# Nanobody mutations against a Rhizobiaceae DUF4376 domain-containing protein

Target sequence: MDIYNYHPDGGEYLGVSAADPDPLNSGAHLAPAFSTIIPPPDEREGFVRRFVDGAWGYSPEGEDETPPTEEPVVSVTMVSAELDRRLALGFDYNFGDERGTHHFGTTPQDMKRWTEEVTPLSQAYINMGQPGGRIGIKTETGPVFVTAAEWQLILLAAGAHRQPIYQAYFTLKDMAPIPADFATNPAYWP

Starting nanobody (VHH): QVQLVESGGGLAKPGGSLRLSCVATGTIISFGDVGWYRQAPGKDRELVAEITFDDDINYADSVKGRFTISRDDAKNAVYLQMSDLKSEDTAVYYCNIDFSGFPGNYFDDIDYWGQGTRVTVSS

Co-folded model of the target and the binder:
């Protein structure tokens, strides 16, 4: 049984596929979301075919792919995604010696490895009276070798980098309305 | 990025002296095992002298009593004072720093090499 797929945003025709048979009901089929059994009309040069309100129609090529709908309102979820993006960009740390400046990655995976492997090791060295204990660190600018005491300073620098990003998020999410330029306007972010 | 730059090689007569220097950028040499290797034509690279990160000093038997390794942490440099030079000491001398085996979130073995400085001992 042929089904005709369309894009969830604006309904543009994406192609035909076969519906999967329902394993529990002989002769029935499973219909995926954003599909119809109604065949699209013939292709028309200069137009795209769109399934809107239960019917196929034509829209001119180059029009907005979301036919006349209001612009999306900025949501807290969109601001939270921008927060997560900024928190994951990392930060520069200058050692002030021959190591120079390194870019410390702060993706969720980086922070997990910090929490599980690096920070406990640094604390164990310090607790054993070995603040000079040596630790190998993966950074975006290559490996760097630090002391356990230096790792504590790097953690303070990470906190100082991240705190104002969180503050910007909390300010923005409570605005009414949240500004449309929240992600790109540098005045909102540190 | 880590770079090791050797200097001080050249031509010497048997019984003479040379002082090799290696200056590091991009890393702290006292954090790793630092030392000198040499490679004569047609031979494998061999350890000459090293200072380990815990300050042990090791020499190849062939150079004991004639060569002295030292490290200057303020200059981030390691030196090889070569005395009583012999024709068998003719080689390219390489500076190395080795960070293998450090705990943390970087697990690969890592070492860095200089480009080498040529020492020729001939009459």
């Amino acid at each position: 049984m042929d089904i005709y797929n369309y894009h969830p945003d604006g309904g543009e025709y994406l192609g035909v596929s076969a519906a999967d048979p329902d394993p529990l009901n002989s002769g029935a089929h499973l219909a995926p979301a954003f599909s119809t059994i109604i065949p699209p009309p013939d292709e028309r040069e200069g137009f795209v075919r769109r399934f809107v309100d239960g019917a196929w129609g034509y829209s001119p090529e180059g029009e907005d792919e979301t036919p006349p709908t209001e612009e999306p309102v900025v949501s807290v979820t969109m601001v939270s995604a921008e927060l997560d993006r900024r928190l994951a960009l990392g930060f520069d740390y200058n050692f002030g010696d021959e190591r120079g400046t390194h870019h410390f990655g702060t993706t969720p995976q980086d922070m997990k490895r910090w929490t599980e492997e690096v920070t406990p090791l640094s604390q164990a060295y310090i607790n054993m009276g070995q603040p000079g204990g040596r630790i190998g660190i993966k950074t975006e600018t290559g490996p760097v070798f630090v002391t356990a005491a230096e790792w504590q300073l790097i953690l303070l620098a990470a906190g100082a980098h991240r705190q104002p990003i969180y503050q910007a998020y909390f300010t923005l999410k409570d605005m009414a309305p949240i500004p449309a330029d929240f992600a790109t306007n540098p005045a909102y972010w540190p | 990025q880590v770079q090791l730059v050797e200097s001080g090689g050249g031509l010497a007569k048997p019984g003479g002296s040379l002082r090799l220097s290696c200056v590091a950028t991009g890393t702290i040499i006292s954090f790793g095992d630092v030392g000198w290797y040499r490679q004569a034509p047609g031979k494998d690279r061999e350890l000459v002298a090293e200072i380990t990160f815990d300050d042990d000093i090791n020499y190849a038997d062939s150079v004991k009593g004639r060569f002295t390794i030292s490290r200057d942490d303020a200059k981030n440099a390691v030196y090889l004072q070569m005395s009583d030079l012999k024709s068998e000491d003719t080689a390219v001398y390489y500076c190395n720093i080795d960070f293998s085996g450090f705990p943390g979130n970087y697990f690969d073995d890592i070492d860095y090499w200089g480009q080498g400085t040529r020492v020729t001992v001939s009459s």

## The site

The site on the DUF4376 protein centred on strand residues Arg134–Lys138, Pro143 and Phe145–Thr147. Around them lay helical residues, including Glu117, Val118, Leu121 and Glu150, and the loop Asp97–Arg99. Numbering runs sequentially along each chain and follows no antibody scheme.

The starting nanobody's CDR1 reached that target loop and the strand around Phe145, CDR2 touched target Arg134, and CDR3 hydrogen-bonded to the strand backbone at target Gly136 and Lys138.

All structures and binding effects here were computed, and none was measured. Each mutant was built on the current lead, initially the starting nanobody, and compared with it. Mutated positions always belong to the nanobody.

## Phe99→Leu/Phe107→Trp

For this pair, the predicted binding verdict was strongly unfavorable. In CDR3, Phe99 had rested against target Phe145, and Phe107 against target Glu117. The mutant could not be placed reliably, so the loss of one aromatic ring and the enlargement of another both remained possible causes.

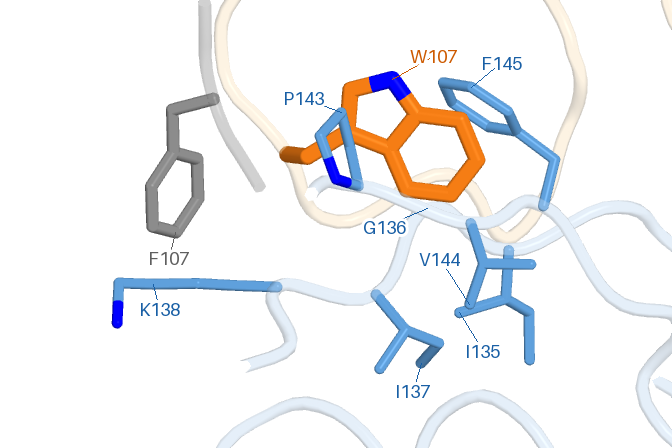
Phe107→Trp overlaid on the earlier pose near target Gly136–Lys138 and Phe145, with the old side chain gray, the new one orange and target residues blue. These views use one predicted model apiece and draw its polar contacts as dashes; only those that persist from model to model count as bonds in the text.

## Gly104→Phe/Phe107→Ile

With these CDR3 mutations, predicted binding was essentially unaffected, and neither was kept. Phe104 leaned on target Leu121, which glycine had only grazed, while residue 107 moved from target Glu117 to Gly136 and Phe145. Nanobody Pro103 lost its Leu121 contact and its backbone bond to Gly136, and Asn105 left target Val118. The gains and losses may have cancelled.

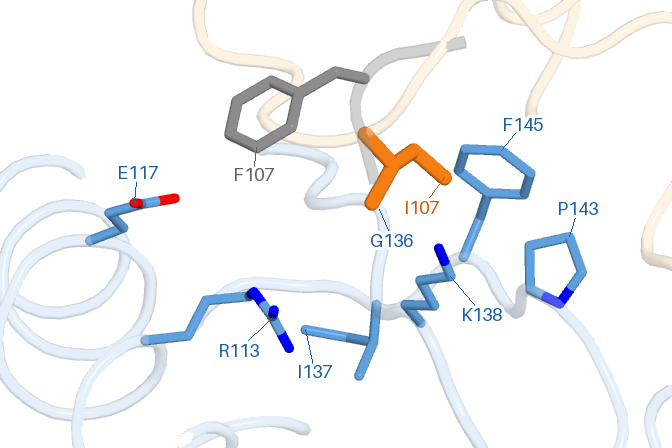
Phe107→Ile among target Glu117, Gly136 and Phe145.

## Thr27→Lys/Asn105→Gln

This mutant was predicted to be sharply affinity-lowering, and no dependable complex emerged. CDR1's Thr27 had only brushed target Glu98 and Arg99. CDR3's Asn105 had touched target Val118 and hydrogen-bonded to the backbone of Gly136 and Lys138. Glutamine's extra methylene might have spoiled that fit, though the lysine could also have been responsible.

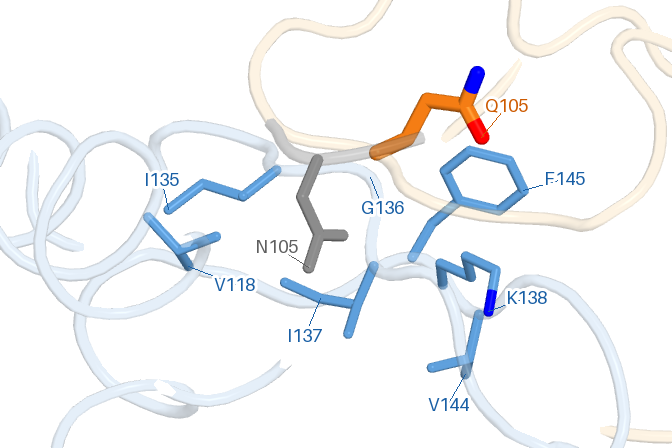
Asn105→Gln overlaid on the earlier pose near target Val118, Gly136 and Lys138.

## Ser30→Thr/Phe99→Trp

Should these mutations be made, the prediction ran, recognition of the target would deteriorate severely. Ser30 in CDR1 had lain at the fringe of target Arg134, and Phe99 against target Phe145. Both replacements added bulk, but with no trustworthy pose, crowding could not be established.

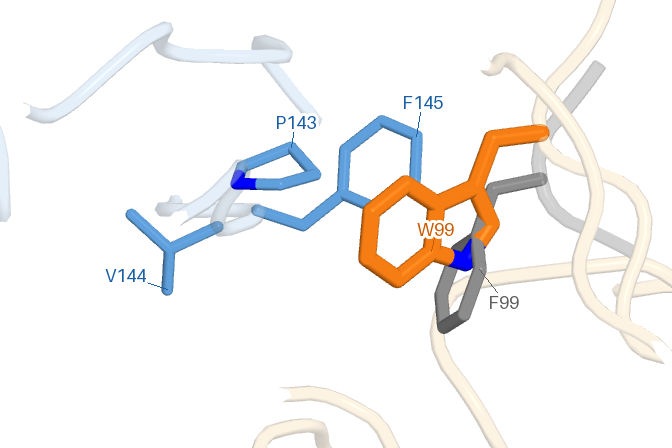
Phe99→Trp beside target Pro143, Val144 and Phe145.

## Phe102→Ile/Asn105→Ser

Against the current lead, this CDR3 mutant was predicted to bind more strongly, and it took over as lead. Ile102 kept phenylalanine's contacts with target Arg134 and Phe145 and added Ile135, suggesting that a branched aliphatic side chain fitted the strand surface well. Ser105 retained the backbone bond to target Gly136 but gave up Val118 and the Lys138 bond. The contacts pointed toward isoleucine, although neither mutation was tested alone.

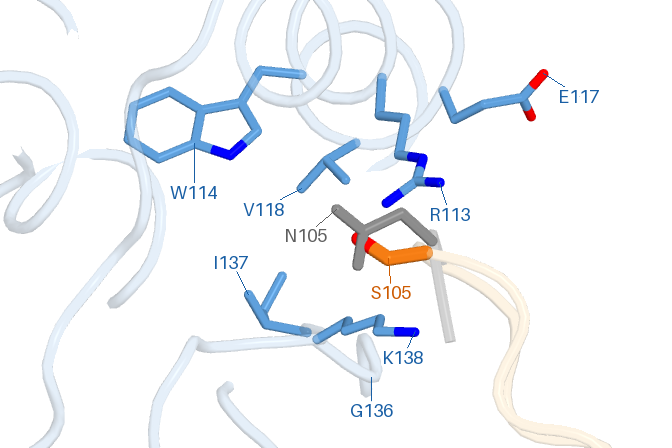
Asn105→Ser near target Val118, Gly136 and Lys138.

## Gly26→Ala/Phe31→Tyr

The computed verdict on this CDR1 pair was strongly unfavorable. Gly26 had shared a backbone hydrogen bond with target Glu98. Phe31 had covered target Phe145–Thr147 while its backbone bonded to Arg134. Glycine allows backbone angles that alanine resists, a possible explanation, but the mutant yielded no reliable pose in which to check it.

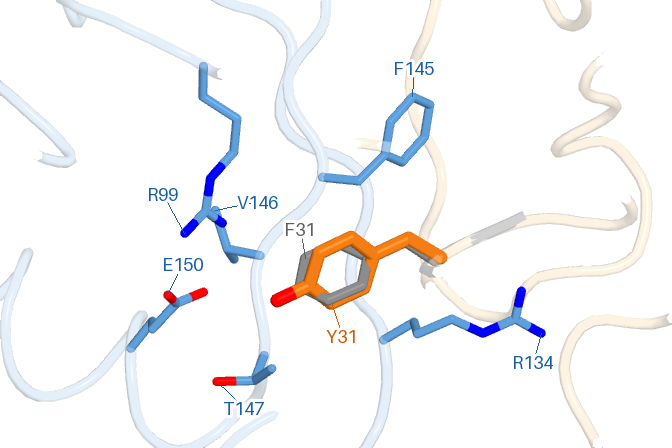
Phe31→Tyr overlaid on the earlier pose near target Arg134, Phe145–Thr147 and Glu150.

## Phe53→Leu/Phe99→Trp

Here, predicted binding suffered. CDR2's Phe53 had lain against target Arg134, whereas leucine made no lasting contact, perhaps because a flat ring suits arginine better. Trp99 still met target Phe145, so tryptophan there did not by itself prevent a pose. The backbone bond to Arg134 shifted from nanobody Phe31 to Ser30, and Phe107 replaced Ile110 against Phe145.

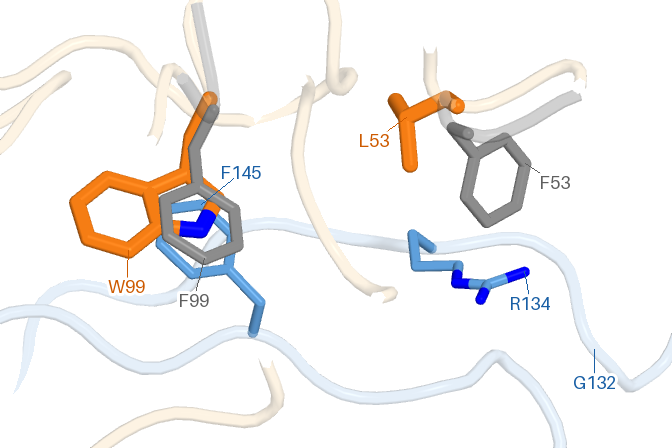
Phe53→Leu/Phe99→Trp with target Arg134 and Phe145.

## Phe53→Tyr/Ile102→Lys

This mutant was computed to be heavily affinity-lowering. Tyr53 scarcely reached target Arg134. Lys102 only skimmed target Phe145, losing isoleucine's packing there and on Arg134 and Ile135. A positive charge plausibly fitted poorly between an arginine and hydrophobic residues. CDR1 also lost contacts with target Glu98, Arg134 and Val146, and new ones from nanobody Ser30, Gly104 and Ser105 apparently did not compensate.

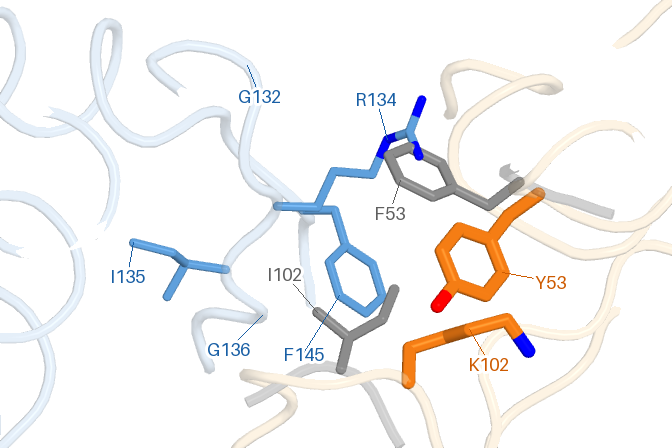
Phe53→Tyr/Ile102→Lys with target Arg134, Ile135 and Phe145.

## Phe99→Tyr/Tyr106→Val

With these CDR3 mutations, recognition was expected to continue about unaltered, and the lead stayed. Tyr99 preserved the ring contact with target Phe145. Tyr106 had no persistent contact in the current lead, while valine settled onto target Gly136–Lys138 and Pro143. The contacts did not explain why this brought no gain.

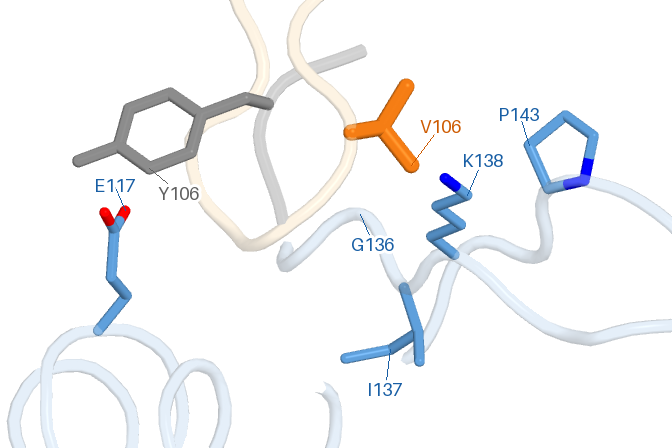
Tyr106→Val against target Gly136–Lys138 and Pro143.

## Thr27→Val/Phe31→Pro

Relative to the current lead, this CDR1 mutant was predicted to be far weaker, with no credible placement. Thr27 had been peripheral, but Phe31 had engaged target Arg134 and Phe145–Thr147. Proline removes the aromatic ring and the backbone NH and constrains the loop, making it the likelier cause.

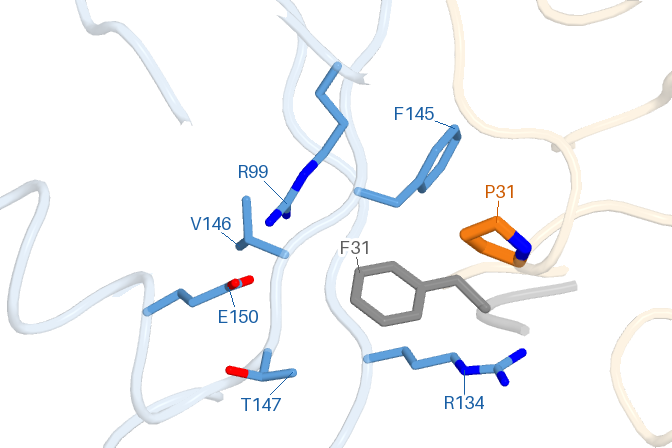
Phe31→Pro near target Arg134 and Phe145–Thr147.

## Phe31→Tyr/Phe107→Val

The predicted verdict here was favorable, and the mutant became the current lead. Tyr31 retained the packing on target Phe145–Thr147, extended it to Arg134 and Glu150, and hydrogen-bonded to Glu150, a natural partner for its hydroxyl. Nanobody Ser30 took over the backbone bond to Arg134. Residue 107 had no stable contact before or after, so tyrosine was the more visible contributor, though valine may have helped indirectly. This also cast suspicion on alanine in the earlier Gly26→Ala/Phe31→Tyr mutant.

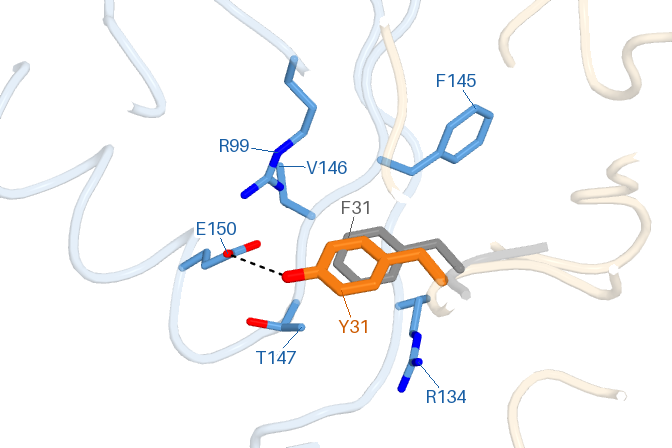
Phe31→Tyr with target Arg134, Phe145–Thr147 and Glu150.

## Val107→Trp/Tyr112→Leu

With this CDR3 pair, modelled binding suffered greatly. Unlike valine, Trp107 spread across target Gly136–Lys138, Pro143 and Phe145. Meanwhile nanobody Ser105 moved onto Phe145, losing the contact with target Arg113 and the bonds to Gly136 and Lys138 that it had in the current lead. Leu112 gave up tyrosine's faint touch on Pro143. The indole may have displaced the loop from its backbone pairing.

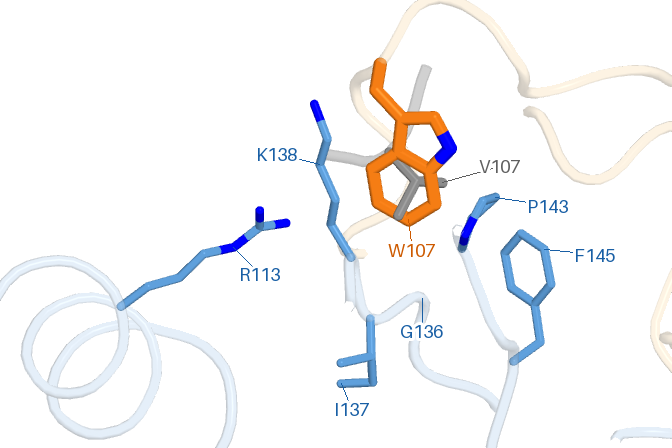
Val107→Trp across target Gly136–Lys138, Pro143 and Phe145.

## Tyr31→Glu/Gly104→Asn

This mutant was predicted to be strongly affinity-lowering. Glu31 formed a salt bridge with target Arg134 and still touched Phe145, but lost Val146, Thr147 and Glu150. Asn104, more engaged than glycine, met target Leu121 and bonded to Tyr125 and Gly136. Other contacts shifted, with nanobody Ile28 leaving target Asp97, and Ser30 and Ile102 leaving Arg134. The new polar bonds seemingly could not replace the aromatic packing.

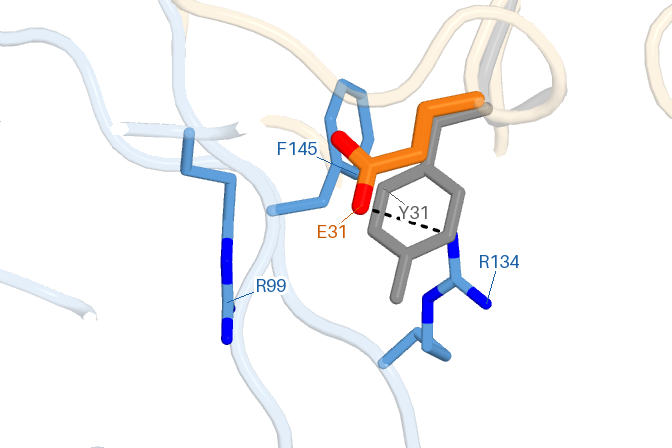
Tyr31→Glu near target Arg99, Arg134 and Phe145, with the old nanobody overlaid on the new pose.

## Gly26→Thr/Phe99→Thr

Recognition was expected to deteriorate drastically with these mutations, and no convincing complex formed in the prediction. Threonine put a branched side chain where Gly26 had bonded to target Glu98, and removed the ring that had faced target Phe145. Either could have mattered.

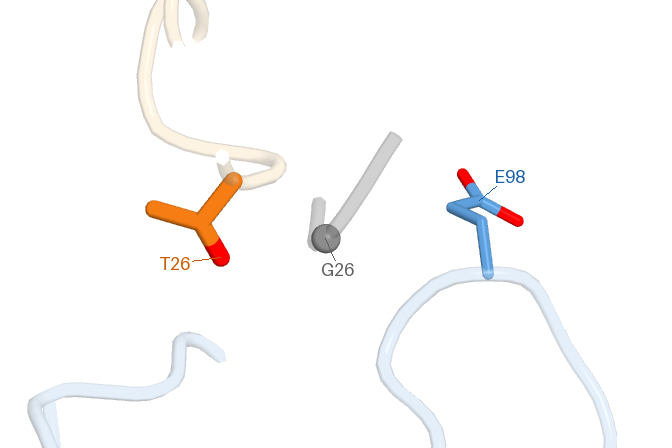
Gly26→Thr beside target Glu98.

## Ser105→Asn/Ile110→Val

Compared with the current lead, this CDR3 mutant was predicted to be stronger, and it was carried forward. The restored Asn105 kept serine's bonds to target Gly136 and Lys138, and exchanged Arg113 for packing on Val118 and Lys138. Val110 sat on target Pro143 and Phe145, where isoleucine had lacked a consistent contact. Nanobody Tyr106 gained Gly136 and Phe145, and Asp108 gained Pro143. Together, the mutations may have seated the loop more closely.

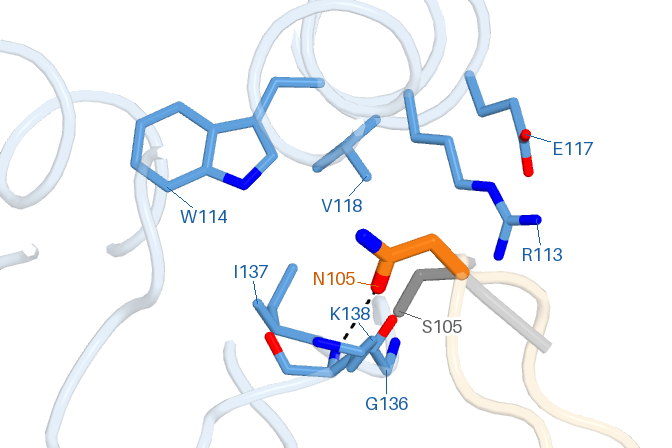
Ser105→Asn near target Arg113, Val118, Gly136 and Lys138.

## The resulting nanobody

That mutant was the best overall, with a confidently modelled interface and far better predicted binding than the start. Its net mutations were Phe31→Tyr/Phe102→Ile/Phe107→Val/Ile110→Val.

Final sequence: QVQLVESGGGLAKPGGSLRLSCVATGTIISYGDVGWYRQAPGKDRELVAEITFDDDINYADSVKGRFTISRDDAKNAVYLQMSDLKSEDTAVYYCNIDFSGIPGNYVDDVDYWGQGTRVTVSS

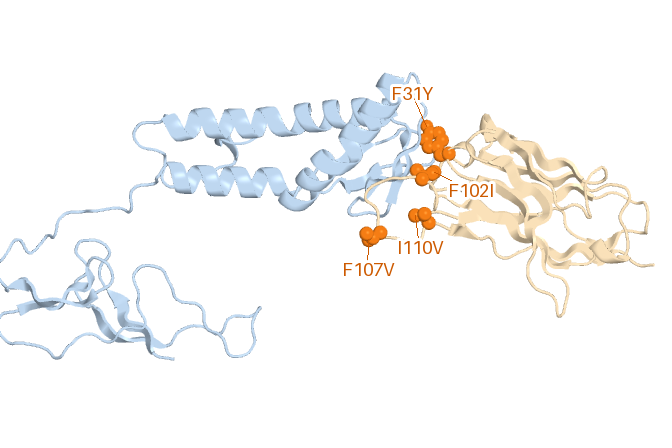
The final complex, with the target pale blue, the nanobody pale orange and side chains differing from the start as orange spheres.

## What this target wants

Because all mutations came in pairs, single-position preferences are inferences. The predictions favored hydrophobic coverage of target Phe145 and its neighbours by nanobody residues 31, 99, 102, 106 and 110. The preferred side chains were tyrosine at 31, which also reached target Glu150, phenylalanine or tyrosine at 99, isoleucine at 102 and valine at 110.

They also favored preserving hydrogen bonds to the target's Gly136 and Lys138 backbone, through nanobody Pro103 and a short polar residue at 105, where asparagine added packing. Nanobody Gly26 and Ile28 held the target's Asp97–Arg99 loop, and Ser30 bonded to target Arg134.

The predictions argued against replacing Gly26, Thr27 or Phe53, removing the ring at 31 or 99, and placing lysine at 102, glutamine at 105 or tryptophan at 99 or 107. Extra contacts brought no predicted gain when they came at the expense of the strand pairing or the aromatic packing.